Designing a minibinder against a Streptomyces peptidyl carrier protein

The site on this type II peptidyl carrier protein, from an unclassified Streptomyces, is a patch of mostly hydrophobic side chains interspersed with aspartates and glutamates. The chemical problem is to cover the greasy surface without stripping water from polar groups and leaving them unpaired. All structures and binding outcomes here were computed, and none was measured.

Target sequence: MIGPLWREEPDMRGASWDARLEAIVRENCPHLDDDVSLTADDLLVDLGLDSLAMAAIVVQTEETFGFVFPDDELTAETFATMGTVWEAVSRLLATAR

Starting binder, 85 residues: SSEAEELEREIEELEKEFLEKFKISKELIKLLQRFEAAKAAGEEEEAKEIDGVTEEEAKEMLAKNSEVPDEVLRFLLALKKKRKQ

Modelled complex:
């Protein structure tokens, strides 16, 4: 029995995010292979994100989730990984009620 | 050292420039969405020009505004990830 010798989840940004956000990211990164699983820590630029894709993702995310990113969230760090994008979206959704 | 402090200042300036161009790109994308909405509504004359700009001009403006700098974006993201360690 080996079960939980150590059952660390990889980190706990919860590796899961709203599927609509993932769809928005994949739609705007056409070089992202369909068979590649996005992890919370993969750098999106290594998967093909560029500045145009970032802007499109922001616009579509604002429309889909019903908030506006404040200037202090519009940073390279916010869009570094799926994990950081989802954390920002989650934070803004909680604020928007 | 003072060289490290100067590098950090340059990084912050690049981030500020990135934000300014990013906000312009958002407005251009929203303008392009207005073109798509006009076409979907059958407004063919509106779909040719909005606010004095054609769809092709808006696409060119967006591309030019975004050519700065996929390399700078990669640099900033890599540096920020390392600094968060």

The binder engaged through helices 1 and 3. On helix 1, F18, L19, F22 and I29 covered a target surface that included M54, A55, V58, V59 and L74, while K23 and K26 formed salt bridges with target D71 and E62. On helix 3, L73 and L77 lay against target V45 and A76, and D70 hydrogen-bonded to target S51. Each mutant was made from, and compared with, the best design so far, the incumbent.

Given F18→L/D70→P/R74→L, the first mutant was expected to bind less well than the starting design. On helix 1, L18 no longer reached target M54. On helix 3, P70 gave up the hydrogen bond to target S51, and L74 still touched target V45 but lost arginine's hydrogen bond to that backbone and its salt bridge with target D46. Any of these losses could have contributed, and none of the substitutions was kept.

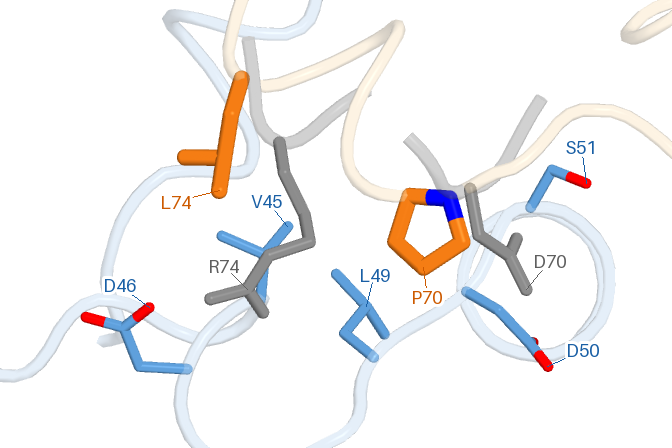
D70→P and R74→L near target V45, D46, D50 and S51, with old side chains gray, new ones orange and target residues blue. The close-ups each come from a single predicted structure, whose polar contacts are dashed; the discussion ignores those that don't recur across predictions.

The predicted effect of E15→K on affinity was beneficial. The glutamate on helix 1 had made no stable contact, whereas the lysine formed a salt bridge with target E77. Binder K81 also paired with target D46, and binder K30 met target V59. Reversing a negative charge beside an acidic surface plausibly explained the gain, and this mutant became the incumbent.

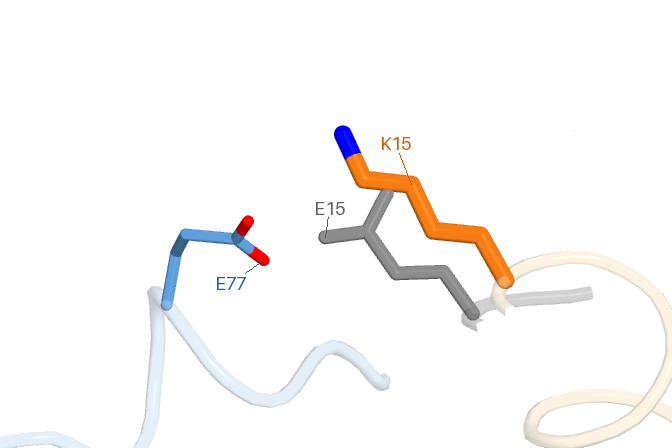
E15→K and target E77.

For D70→Q, modelled binding was much weaker than the incumbent's. The aspartate had sat uncomfortably near the like charge of target D50, but it hydrogen-bonded to both the backbone and side chain of target S51. Glutamine removed the repulsion and bonded instead to the backbone of target L49. In this setting, losing the hold on the serine apparently outweighed the electrostatic relief.

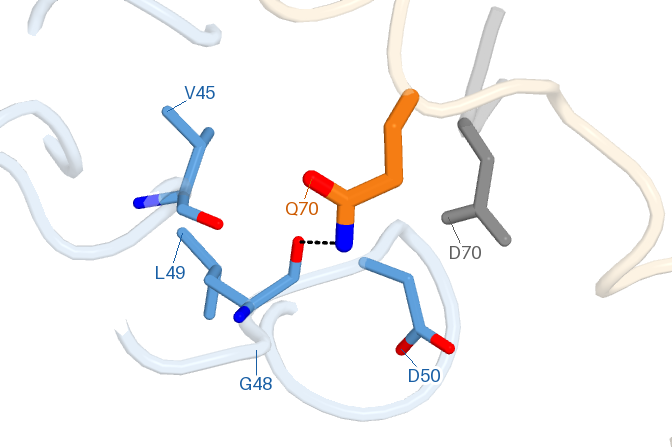
D70→Q near target V45, G48, L49 and D50, with the old binder laid onto the new pose.

With D70→H, the mutant was expected to fall far short of the incumbent in binding. It could not be placed reliably on the target, so there were no new contacts to read. A rigid imidazole may have been unable to reproduce the aspartate's bonds to target S51.

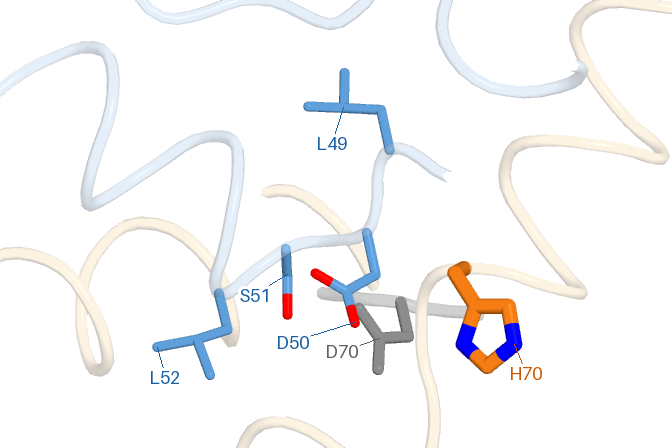
D70→H beside target L49, D50, S51 and L52.

The computed effect of S25→T/I29→E/L73→Y on affinity was severely detrimental, and the binding mode became uncertain. Binder S25 had only grazed target A55, but I29 had covered target L52, A55, A56 and V59, and L73 had rested on target V45, D50 and A76. Burying a carboxylate in place of the isoleucine was a likely cost, though it could not be separated from the other substitutions.

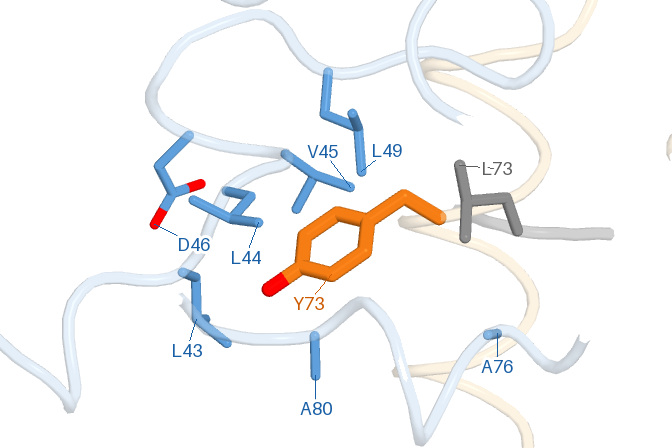
L73→Y near target V45, L49, A76 and A80, with the mutant laid onto the earlier design's pose.

In the case of D70→L, predicted binding was much weaker than the incumbent's, and no dependable complex emerged. Leucine branches much as aspartate does, but its side chain cannot hydrogen-bond, which again suggested that target S51 needed a polar partner.

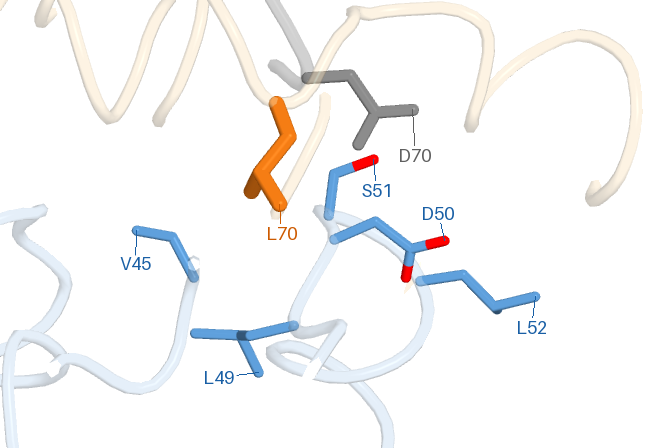
D70→L with target V45, L49, D50, S51 and L52.

Given L19→Y, the mutant was expected to bind far less well than the incumbent. The leucine on helix 1 had fitted against target D71 and L74, whereas the tyrosine merely brushed the latter. Over on helix 3, binder L76 and L77 lost target A76, so the larger ring may have disturbed the seating of the whole binder.

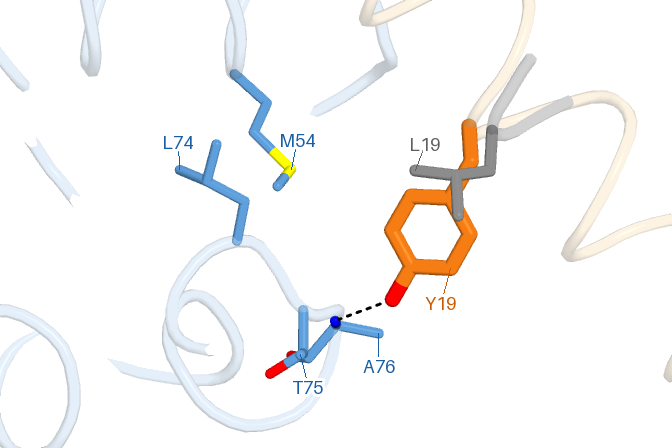
L19→Y near target M54, L74, T75 and A76, with the old binder laid onto the new pose.

The predicted effect of L77→K on affinity was strongly detrimental. This helix 3 leucine had covered target V45, A76 and A80, none of whose side chains can compensate a charge. That mismatch was the probable cause, although the mutant gave no trustworthy arrangement in which to check it.

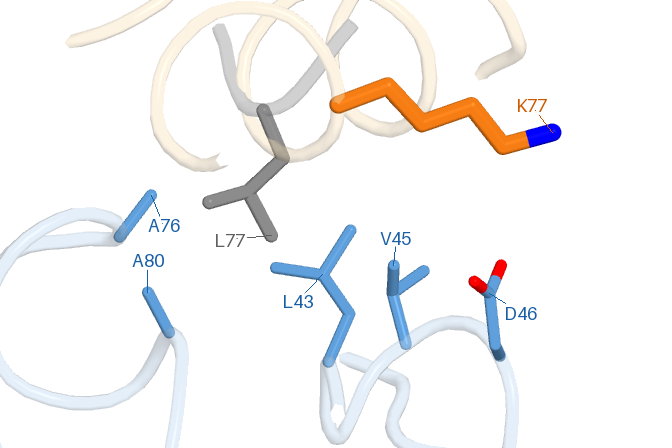
L77→K among target L43, V45, D46, A76 and A80.

When F18→L was assessed alone, computed binding was weaker than the incumbent's. The phenylalanine had touched target M54 and T75, and the shorter leucine found no lasting partner. Binder D70 also lost its hydrogen bonds to target S51, and new contacts from binder R74 to target V45 and D46 apparently did not compensate. The reach of the ring seemed to matter.

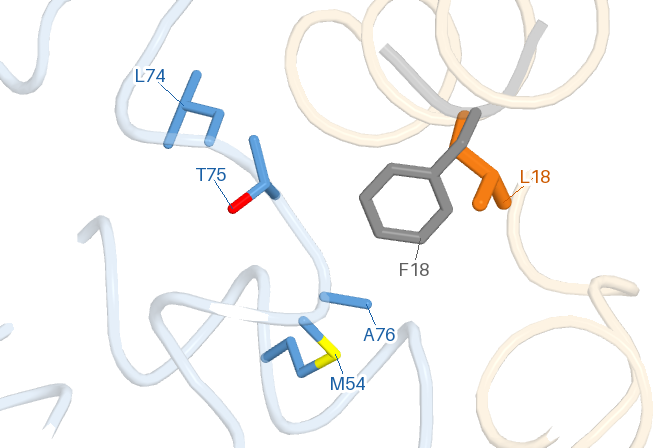
F18→L beside target M54, L74, T75 and A76.

With P69→F, the mutant was expected to surpass the incumbent in binding by a wide margin. The proline on helix 3 had hardly reached target S51, whereas the phenylalanine lay against it. Elsewhere, binder F22 gained target F79, binder K80 formed a salt bridge with target E77, binder F18 traded target M54 for A76, and binder L73 lost target D50 and A76. The benefit may have come from this wider resettling as well as from the ring itself. The new incumbent carried K15 and F69.

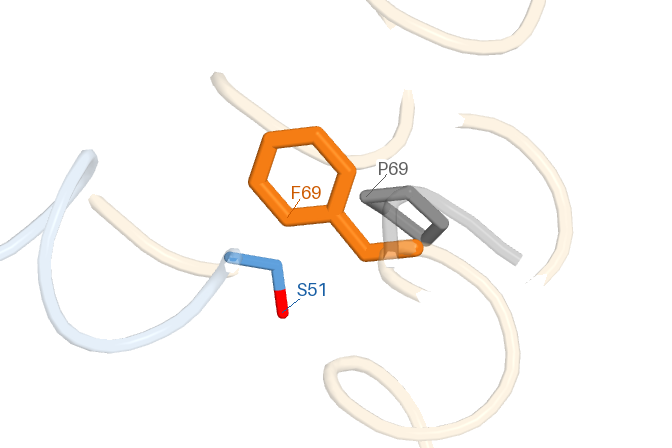
P69→F and target S51.

No appreciable effect on affinity was predicted for Q33→H. At this helix 1 position, histidine preserved glutamine's hydrogen bond to target E63 and added a contact with target V59. Either polar side chain seemed adequate, and the incumbent kept Q33.

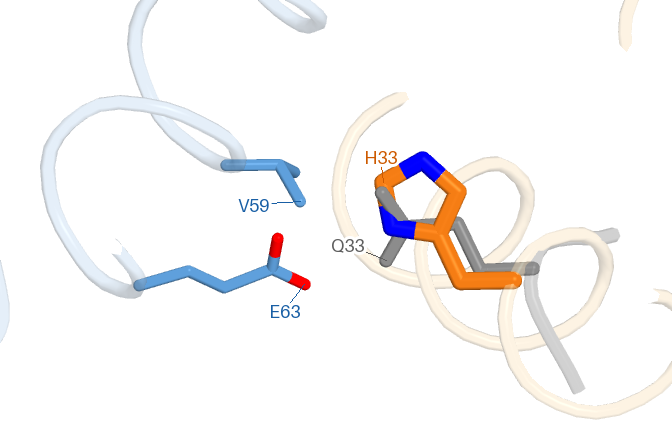
Q33→H with target V59 and E63.

For F22→L/K26→W/I29→W, modelled binding was far weaker than the incumbent's, with no well-defined docking. These positions formed the middle of the helix 1 face, where F22 had spanned target M54, A55, V58, L74 and F79. The mutant shrank that side chain, removed the lysine paired with target E62 and put a bulky indole where I29 had fitted. Each was a plausible liability, but none was isolated.

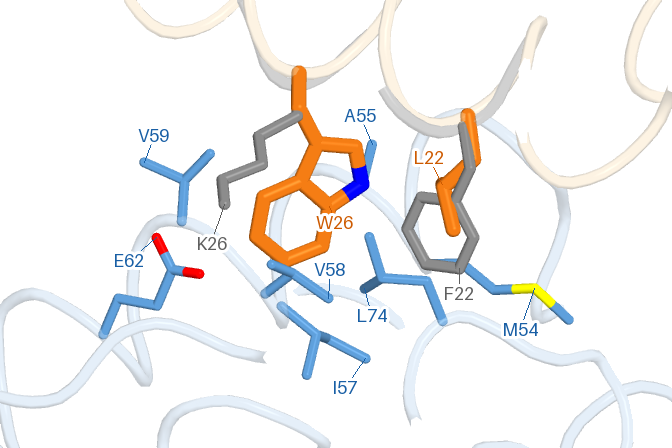
K26→W and F22→L near target M54, V58, E62 and L74, with the mutant laid onto the earlier design's pose.

Given E55→K, the mutant was expected to bind about as well as the incumbent. Neither residue at this helix 3 position made persistent contact with the target. Added positive charge seemed of little use without an acidic partner in reach, and the substitution was not retained.

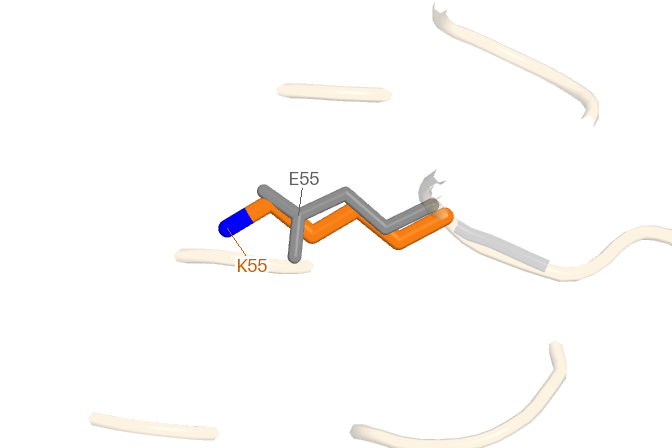
E55→K, with no target residue close enough to be drawn.

The computed effect of D70→E on affinity was essentially neutral. Glutamate kept the hydrogen bonds to target S51, added another through its own backbone and lay against target D50 and S51. This fitted the idea that bonding to the serine mattered, although the extra contacts brought no evident gain. The incumbent stayed as it was.

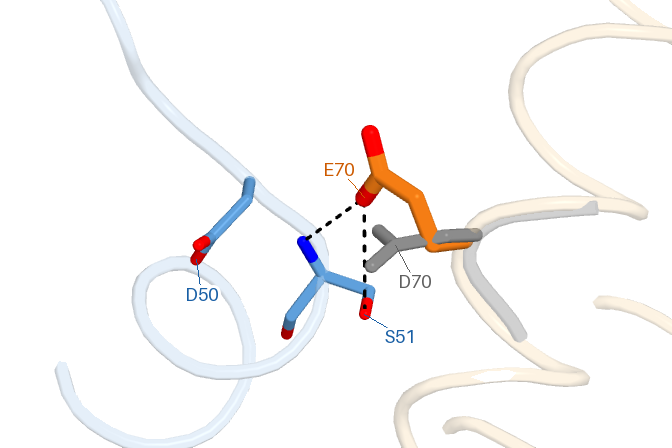
D70→E beside target D50 and S51.

In the case of L19→W, predicted binding was much weaker than the incumbent's, and the binder's placement was unresolved. Like tyrosine, tryptophan was probably too bulky for the space that leucine occupied against target D71 and L74.

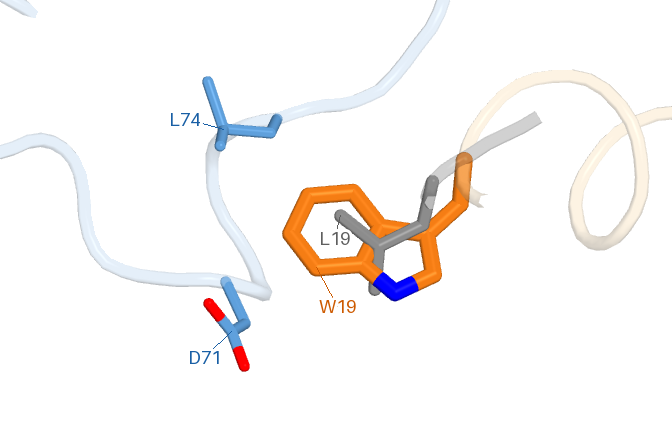
L19→W with target D71 and L74.

With F22→Y/I29→V/L73→F, binding was expected to fall far below the incumbent's. Binder Y22 kept most of the phenylalanine's partners but lost target F79, and V29 retained only target A55 from the isoleucine's patch. Binder F73 left target M54 for V45, L49, A76 and F79, while binder K26 and K30 both lost target V59. The substitutions together appeared to loosen helix 1, despite the new contacts on helix 3.

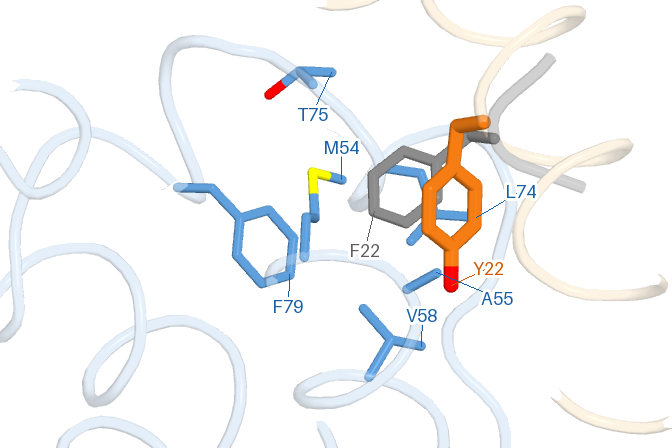
F22→Y among target M54, A55, V58, L74 and F79.

The predicted effect of L19→G on affinity was heavily detrimental. Glycine lost the contact with target D71 and scarcely reached target L74, and it also tends to destabilize helices. Taken with the aromatic mutants, this suggested that position 19 needed a side chain of about leucine's size.

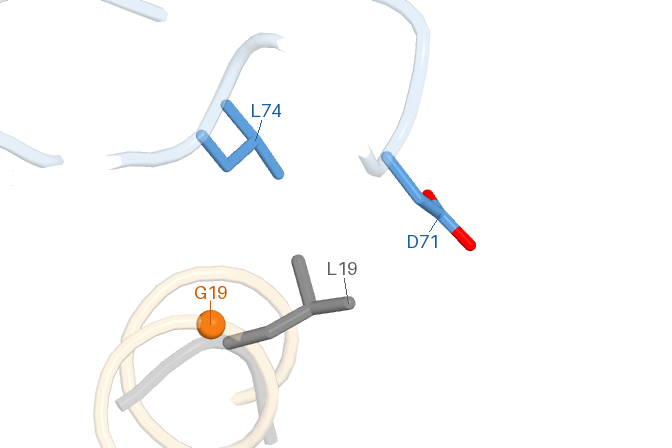
L19→G beside target D71 and L74.

For S25→A/Q33→H/D70→Q, modelled binding was stronger than the incumbent's, and all three substitutions were carried forward. Binder A25, like the serine, only skimmed target A55, and H33 kept the hydrogen bond to target E63. Binder Q70 lay against target D50 without charge repulsion and held target S51 through side-chain and backbone hydrogen bonds, although binder S66 lost its own bond to that serine. Earlier, with P69 still present, glutamine had let go of the serine. The neighbouring F69 may have changed its setting, but A25 and H33 arrived together with Q70, and alanine favors helices, so no single substitution could take the credit.

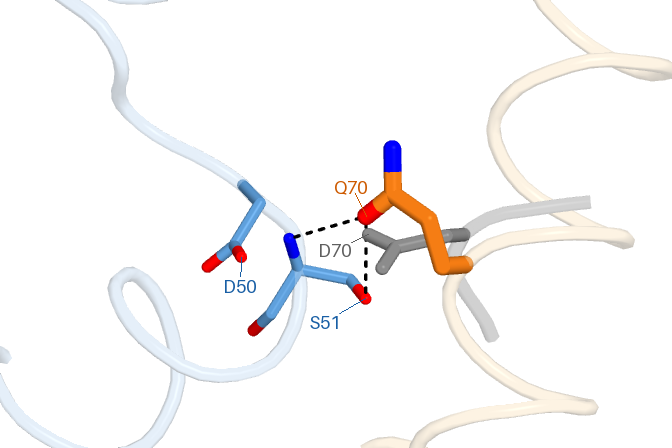
D70→Q with target D50 and S51.

Given L19→G on this new background, the mutant was again expected to fall far short of the incumbent in binding. The side chain that had met target D71 and L74 was gone, and this time no convincing complex formed in the model. The changes elsewhere had apparently not made the leucine dispensable.

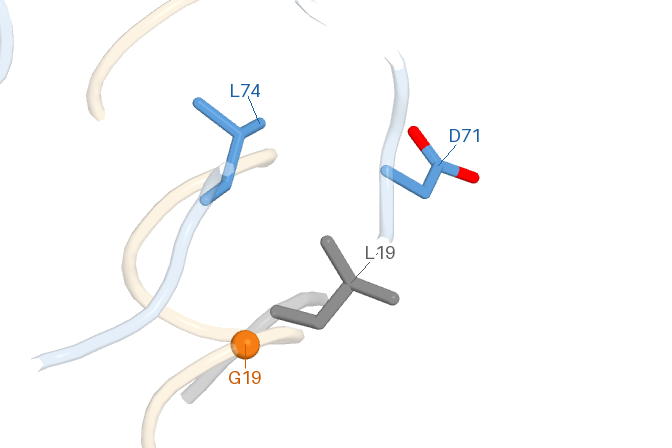
L19→G near target D71 and L74.

The best design overall was E15→K/S25→A/Q33→H/P69→F/D70→Q. It was predicted to bind far better than the starting design, and its interface was modelled with confidence.

Final sequence: SSEAEELEREIEELKKEFLEKFKIAKELIKLLHRFEAAKAAGEEEEAKEIDGVTEEEAKEMLAKNSEVFQEVLRFLLALKKKRKQ

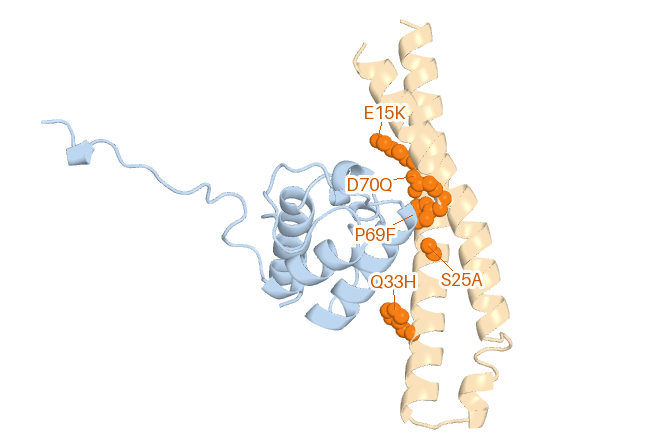
The whole final complex, with the target pale blue, the binder pale orange and side chains that differ from the start as orange spheres.

The predictions favored a closely fitted hydrophobic face on binder helix 1: an aromatic F18 against target T75 and A76, a medium-sized aliphatic L19 against target D71 and L74, F22 across the patch from target M54 to F79, and I29 over target L52, A55, A56 and V59. Around that face they favored lysines within reach of the target's carboxylates, as at binder positions 15, 23, 26 and 80, and either glutamine or histidine at position 33 for target E63. On helix 3, they favored phenylalanine at 69, retained leucines at 73 and 77, and a residue at 70 that hydrogen-bonded to target S51. Aspartate or glutamate served there, and glutamine did so only in the company of F69, A25 and H33.

They disfavored glycine or large aromatics at binder position 19, leucine at 18, histidine or leucine at 70 (tried only beside P69), lysine at 77, and the combined changes that resized or charged the middle of helix 1. Positive charge placed away from the interface brought no predicted benefit.